# Reshaping a nanobody against ribosomal protein uS15

The target was bacterial uS15, an RNA-binding protein of the small ribosomal subunit. The site considered here is a mostly helical surface with adjoining loops, where charged and hydrophobic side chains lie close together.

Target sequence: MTISKERKEEVISEHGAAAGDTGSPEVQIAILTERINGLTEHMRTHRKDYASRRGLLGLVSRRRRLLDYVRGQDPQRYLDIIGKLGIRK

Starting nanobody (VHH) sequence: QLQLVESGGGLVQPGGSLRLSCEASGSLAGIDLVAWYRQAPGKQRELVAWITSSGFTSYADSVKGRFTISRDNAKNTVYLQMNSLRPEDTAIYYCAAMTLERGIIISHWGKGTPVTVSS

Folding the sequences together gives this model.
């Protein structure tokens, strides 16, 4: 998936802040959790939307990989994240 | 292009309060998360607080109980109410709006608003 030239330029041109510093595990996991919760709610009323179900599984898998990374680096940080966001193991 | 403008910073005595505003140039409806960061001179930028589109909030331990983040969707504005301010809260405060787009987190940053807590 190719990001647009305009999006690349916006990320690169962020003044005074590190470009791409939205990558902290807490923020990434929070965004994924928001998307997972929304898509889960959508699936409750659209049970046969198989494309959305595939998307949901992909998001859950990506979030799990990020959580596993944090757990390996800093177990206390991992527990804090899952506690704050209400994520079950 | 979404633009963010922070305001409300300034000089305040220890124990005082400030309310920062982060006003977006467009709708925040498509934004997954808005966060406040701060950066003190000579230090790394740190995450202070964030709020999701559904209204879930979280805070750094150093500000919990003293700071409150809130969102007014009608005004496309996110607020950071800062109470019981301490000299160590002195920093430039940045607002960031973030979305997940095609597997990439896209961020829009304000230019920052300075906060100085000093006698």
């Amino acid at each position: 998936m190719t990001i647009s030239k305009e999006r690349k330029e916006e990320v690169i041109s962020e003044h005074g802040a590190a470009a791409g510093d939205t990558g902290s595990p807490e923020v990434q996991i929070a965004i994924l959790t928001e998307r997972i919760n929304g898509l889960t709610e959508h699936m409750r009323t659209h049970r046969k939307d198989y494309a959305s179900r595939r998307g949901l599984l992909g998001l859950v898998s990506r979030r799990r990989r990020l959580l596993d990374y944090v757990r390996g680096q800093d177990p206390q940080r991992y527990l804090d994240i899952i506690g704050k966001l209400g994520i079950r193991k | 292009q979404l633009q963010l403008v922070e305001s409300g910073g300034g000089l305040v005595q220890p124990g005082g309060s400030l309310r920062l505003s982060c006003e977006a140039s467009g709708s925040l409806a498509g934004i997954d998360l808005v966060a406040w960061y701060r950066q003190a001179p000579g230090k790394q930028r740190e995450l202070v607080a964030w709020i999701t589109s559904s209204g879930f909030t979280s805070y750094a331990d150093s500000v919990k109980g003293r700071f409150t983040i809130s969102r007014d969707n009608a005004k496309n504005t996110v607020y950071l109410q800062m109470n019981s301010l301490r000299p160590e809260d002195t920093a430039i405060y940045y607002c960031a709006a973030m979305t997940l787009e095609r597997g990439i987190i896209i961020s829009h940053w304000g230019k920052g608003t300075p906060v100085t807590v000093s006698s």

All structures and binding effects described here were predicted by computer, and none was measured at the bench. Residues are numbered sequentially along each chain, without an antibody numbering scheme. Each variant was made from the incumbent, the best binder so far.

## 1. L33->F

Replacing L33 in CDR1 with phenylalanine ranked lower than the start. Neither design had a reliable pose, so contacts could not explain why, and leucine stayed.

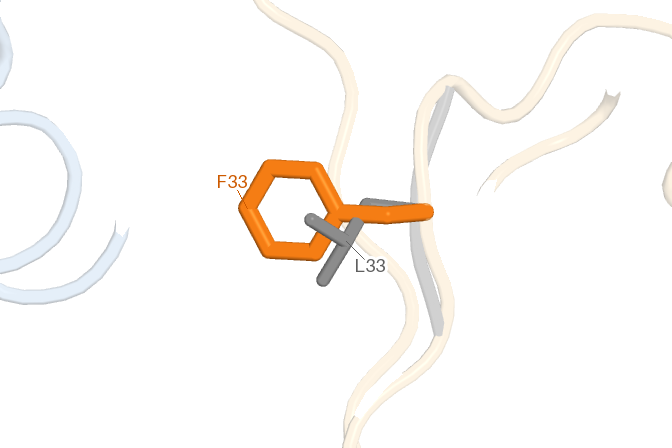
L33->F, with the old binder laid onto the new pose and no target residue near enough to draw; close-ups show old side chains gray, new ones orange and target residues blue. Here and below, any dashes link polar atoms that lie close in one sampled model; the text follows the consensus of the predictions, so the two can differ.

## 2. V34->T

V34->T, also in CDR1, ranked higher and became the incumbent. The binder now had a defined pose, yet T34 made no consistent contact with the target. Any benefit was probably indirect, perhaps through the shape of the loop.

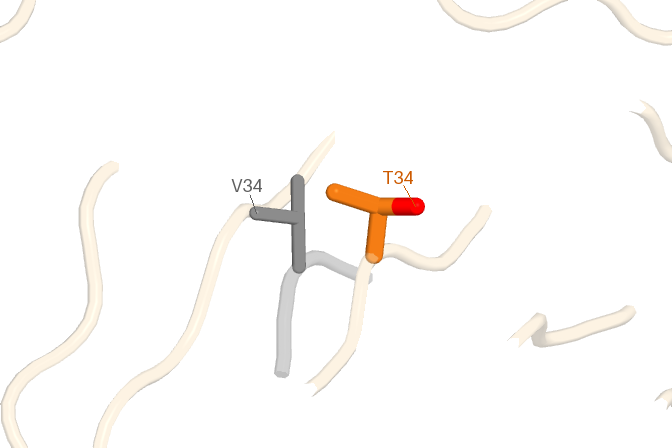
V34->T, with no target residue close enough to draw.

## 3. L33->I and S53->Y

Combining L33->I in CDR1 with S53->Y in CDR2 made predicted binding far weaker. L33 had rested against target V27 and I31, and S53 had hydrogen-bonded to target E34. The variant had no dependable pose. Either the altered branching or the bulky ring could have spoiled the fit, and neither was kept.

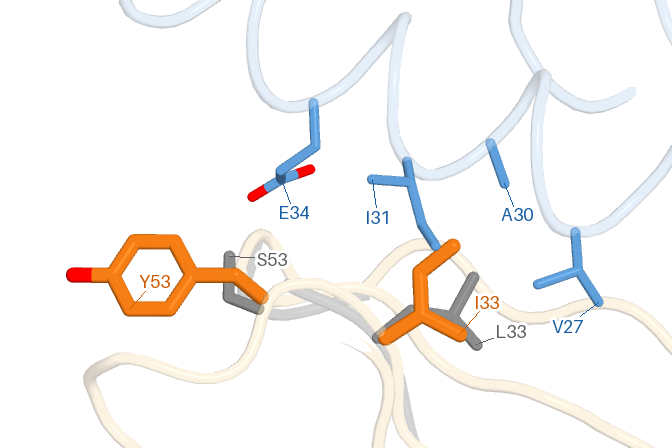
L33->I and S53->Y laid onto the earlier pose, beside target V27, A30, I31 and E34.

## 4. W50->D

The CDR2 replacement W50->D ranked lower and was dropped. Tryptophan had covered target V27, A30 and L85, whereas the variant's placement was uncertain. A short, charged aspartate is presumably a poor partner for that hydrophobic patch.

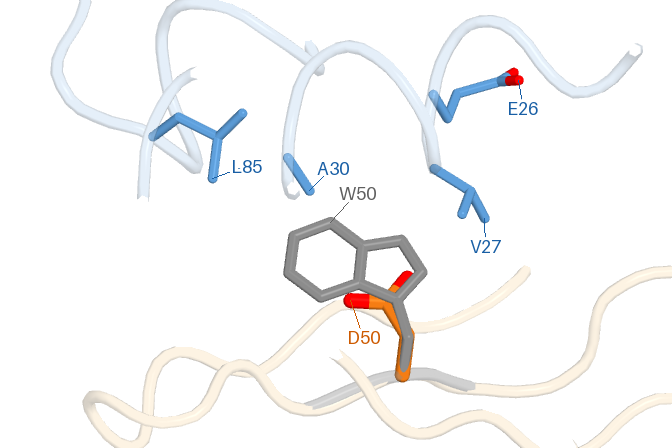
W50->D laid onto the earlier pose, beside target E26, V27, A30 and L85.

## 5. S54->E

With S54->E in CDR2, the design ranked far lower. Serine had hydrogen-bonded to target E34, and glutamate left no clear pose. The longer side chain may not have fitted, with like charges possibly adding to the cost. Serine stayed.

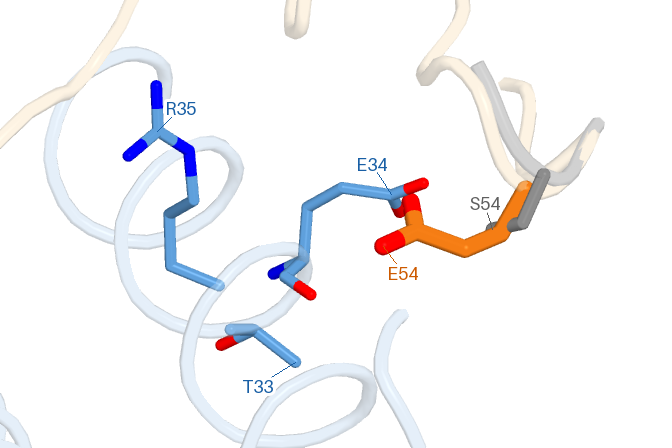
S54->E laid onto the earlier pose, beside target T33, E34 and R35.

## 6. S58->N

Predicted binding grew stronger with S58->N in CDR2, which was carried forward. Asparagine preserved serine's hydrogen bond to target K84. Elsewhere, binder I106 gained contact with target H15, while binder M98 lost contact with target V27. This exchange did not clearly explain the gain.

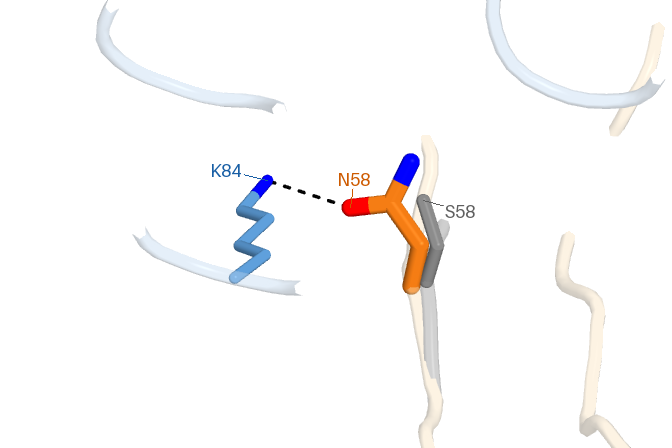
S58->N beside target K84.

## 7. S53->G

S53->G in CDR2 ranked higher, giving a new incumbent. Glycine only grazed target E34, to which binder S53 and T52 had both hydrogen-bonded. Both bonds disappeared, and binder D32 moved its packing from target R35 to E34. Glycine's small size and backbone freedom may have let the loop sit more comfortably, outweighing the lost bonds.

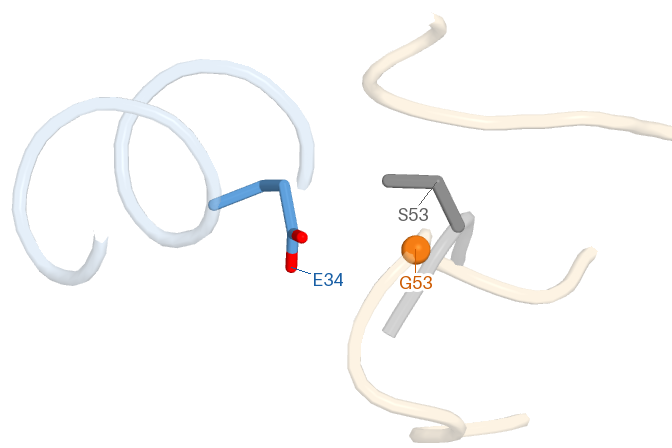
S53->G beside target E34.

## 8. L33->Y and N58->Q

Together, L33->Y in CDR1 and N58->Q in CDR2 ranked far lower and were discarded. L33 had lain against target V27 and I31, and N58 had hydrogen-bonded to target K84. The variant could not be placed reliably. The earlier phenylalanine result suggests that rings suit position 33 poorly, although glutamine may have contributed.

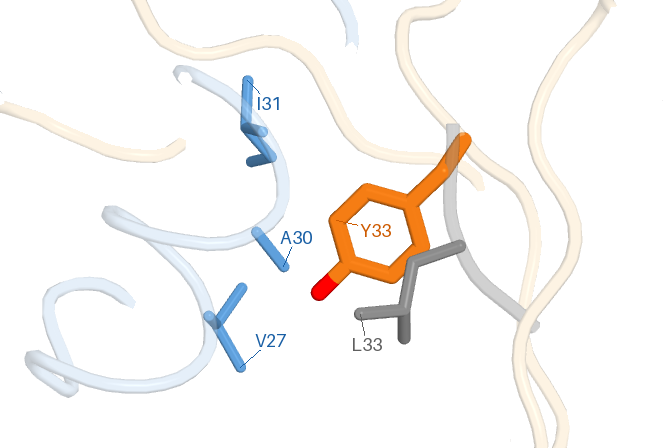
L33->Y beside target V27, A30 and I31.

## 9. D32->W

D32->W in CDR1 gave far weaker predicted binding, so aspartate stayed. D32 had touched target I31 and E34 and formed a salt bridge with target R35. Tryptophan touched the same residues but could not pair with the charge. The pose shifted, and binder L100 lost its backbone hydrogen bond to R35. Bulk apparently could not substitute for these polar links.

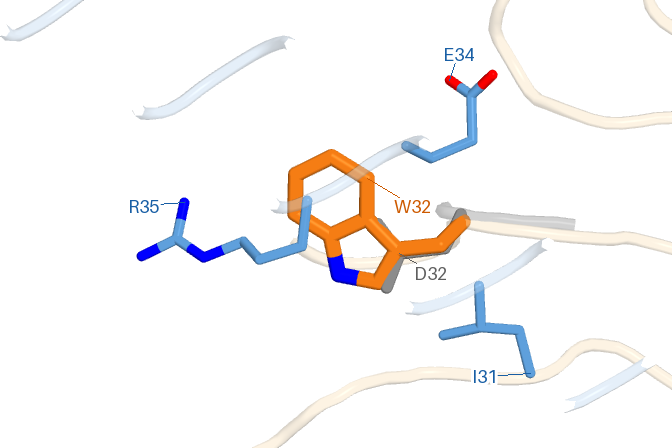
D32->W beside target I31, E34 and R35.

## 10. T52->I and N58->S

The variant pairing T52->I with the reversion N58->S, both in CDR2, ranked higher and became the incumbent. Threonine had only brushed target A30, E34 and L85, whereas isoleucine packed against A30 and E34. S58 hydrogen-bonded to target E26 as well as K84. In the shifted pose, binder W50 left target I81 and engaged E26, and binder M98 regained target V27. Better nonpolar packing at position 52 is a plausible cause, but neither replacement was tested alone.

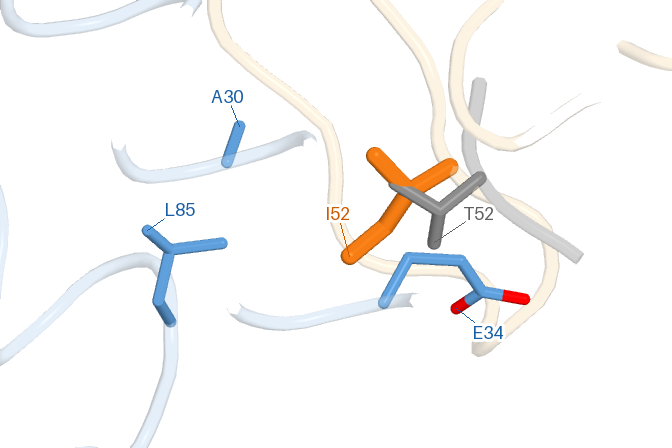
T52->I beside target A30, E34 and L85.

## 11. M98->R and R102->G

In CDR3, M98->R with R102->G strengthened predicted binding, and both were kept. R98 preserved methionine's packing against target V27 and I31 while adding a salt bridge to target D21 and a hydrogen bond to its backbone. Arginine can do both jobs because its charged tip sits on a long hydrocarbon stem.

R102 had paired with target E14 but also lay near the like-charged target R7. Glycine removed both interactions and just skimmed target I3 and V11. Elsewhere, the backbones of binder G53 and S107 gained hydrogen bonds to target E34 and A18, respectively, and binder I104 reached target A19. Either replacement, or both, could have produced the improvement.

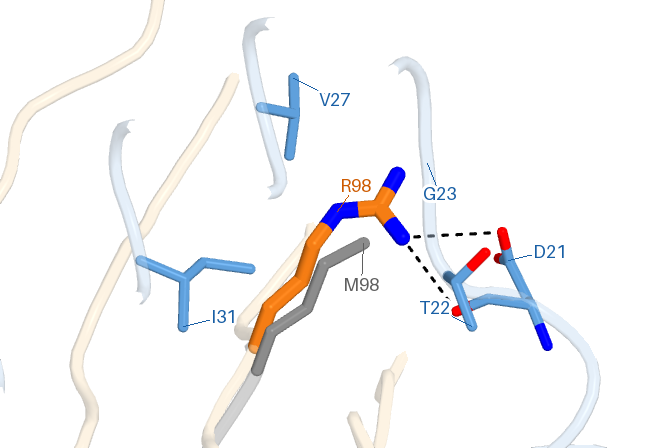
M98->R beside target D21, T22, G23, V27 and I31.

## 12. I106->Y and S107->H

The CDR3 pair I106->Y and S107->H ranked far below the incumbent and was dropped. I106 had nestled against target H15 and A19, while S107 had hydrogen-bonded to the target backbone at A18 and D21. No convincing pose remained, perhaps because one or both rings crowded this close approach.

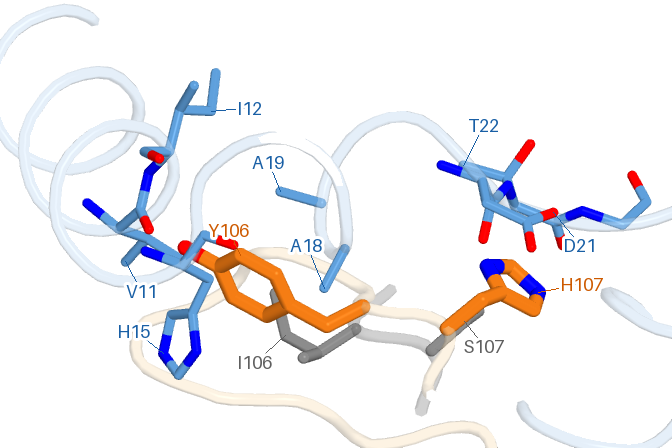
I106->Y and S107->H laid onto the earlier pose, near target residues including H15, A18, A19 and D21.

## 13. S54->Q

Predicted binding was far weaker after S54->Q in CDR2, and serine stayed. Its hydrogen bonds to target E34 and N37 gave way to an uncertain pose. Neutral glutamine fared poorly just as glutamate had, which points to length rather than charge alone.

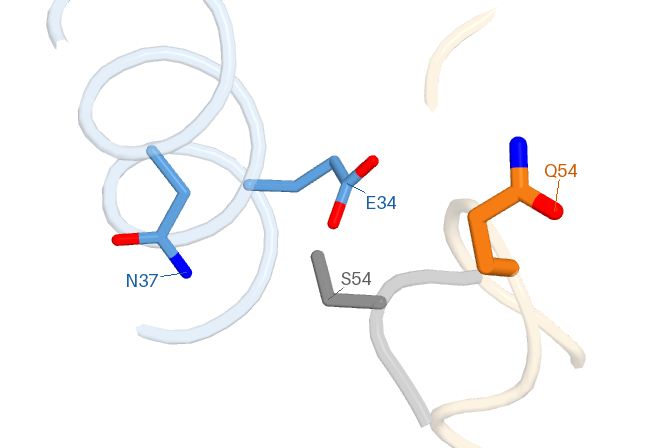
S54->Q beside target E34 and N37.

## 14. S107->R

S107->R in CDR3 ranked far lower and was not kept. In place of serine's bonds to the target backbone at A18 and D21, arginine made salt bridges with target E10 and D21 and a hydrogen bond to T22. The pose shifted, creating further contacts but separating binder D32, W50 and S58 from target E34, L85 and K84, respectively. Attractive local interactions seem to have come at the expense of the wider fit.

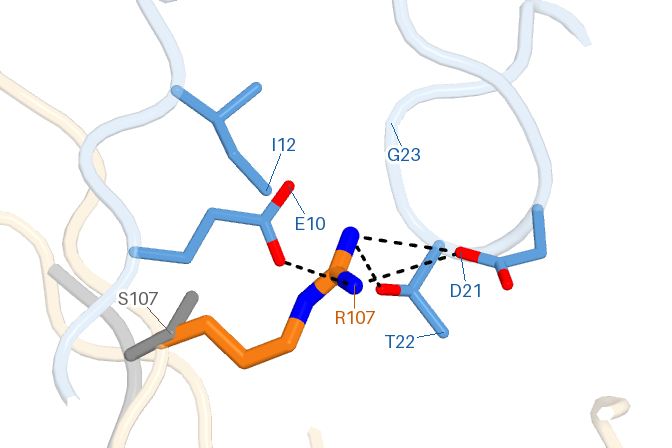
S107->R, with the old binder laid onto the new pose, beside target E10, I12, D21, T22 and G23.

## 15. R98->A

R98->A in CDR3 greatly weakened predicted binding, so arginine remained. Alanine had neither the charge to pair with target D21 nor arginine's reach toward target V27 and I31, and no reliable pose emerged. This supports R98 as an anchor, without separating charge from packing.

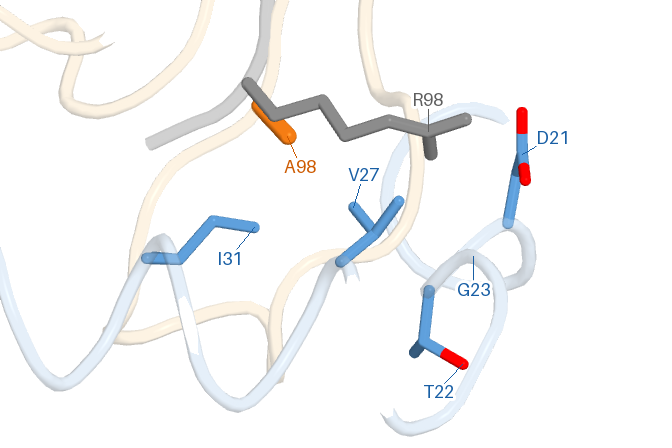
R98->A laid onto the earlier pose, beside target D21, T22, G23, V27 and I31.

## 16. I52->Y

The CDR2 variant I52->Y ranked far lower and was set aside. Isoleucine had fitted against target A30 and E34, but with tyrosine the binder's position was unresolved. The space probably could not accommodate a large ring.

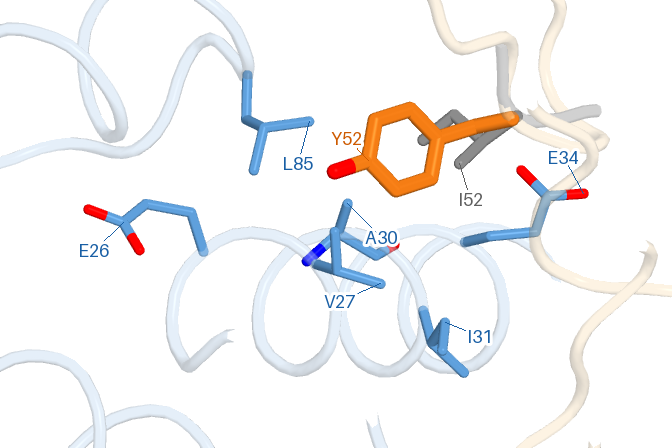
I52->Y laid onto the earlier pose, near target residues including A30, E34 and L85.

## 17. L100->D

After L100->D in CDR3, predicted binding was far weaker, and leucine stayed. L100 had lain along target R35 and hydrogen-bonded to it through its own backbone. Although aspartate can pair with arginine, the variant had no trustworthy pose. Nonpolar contact with the arginine's stem may matter more here than opposite charge.

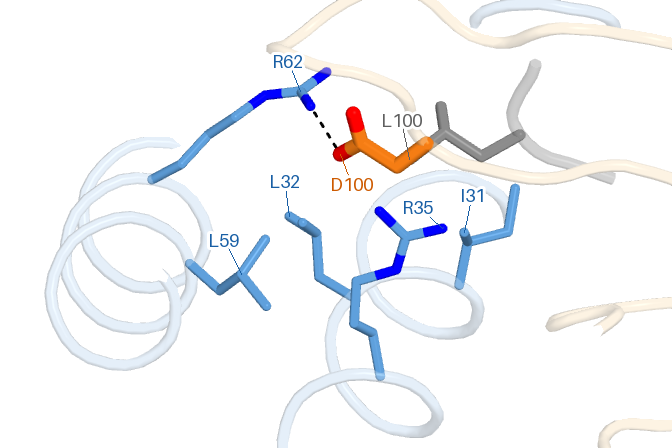
L100->D beside target I31, L32, R35, L59 and R62.

## 18. F56->E and G102->L

F56->E in CDR2 with G102->L in CDR3 ranked far lower, leaving the incumbent unchanged. F56 had leaned on target L85, and G102 had lightly touched target I3 and V11. The variant lacked a clear pose. Charge beside a hydrophobic residue, a bulkier and stiffer CDR3, or both could have been responsible.

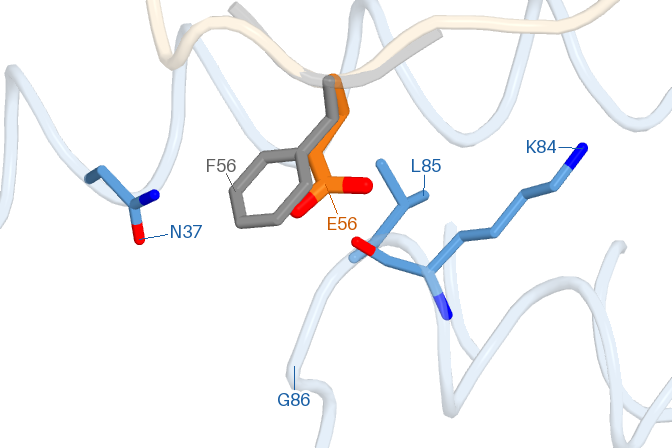
F56->E beside target N37, K84, L85 and G86.

## The final design and what the target wants

Variant 11 was the best overall. It carried V34->T, T52->I, S53->G, M98->R and R102->G, ranked far above the start and had a confidently predicted interface.

Final sequence: QLQLVESGGGLVQPGGSLRLSCEASGSLAGIDLTAWYRQAPGKQRELVAWIIGSGFTSYADSVKGRFTISRDNAKNTVYLQMNSLRPEDTAIYYCAARTLEGGIIISHWGKGTPVTVSS

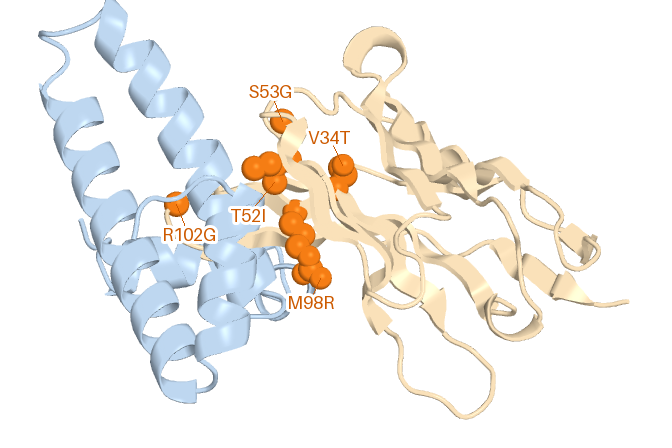
The final complex, with the target pale blue, the binder pale orange and side chains that differ from the start as orange spheres.

The predictions favor hydrophobic cover for target V27, A30, I31 and L85, supplied by binder L33, W50, I52 and F56. Around it they favor well-placed charges: binder R98 against target D21, and binder D32 against target R35, with nonpolar L100 alongside. Small residues suit the close approaches, with binder G53 and S54 at target E34 and binder S107 at target A18 and D21. A short polar side chain at binder position 58, serine or asparagine, can reach target K84. Binder I104, I105 and I106 add packing, though none was tested alone, and T34 appears to help indirectly.

The predictions disfavor rings at binder positions 32, 33 and 52, long side chains at 54 and 107, aspartate at 50 or 100, and trimming R98 to alanine. They also argue against adding a salt bridge if it pulls the rest of the interface out of place.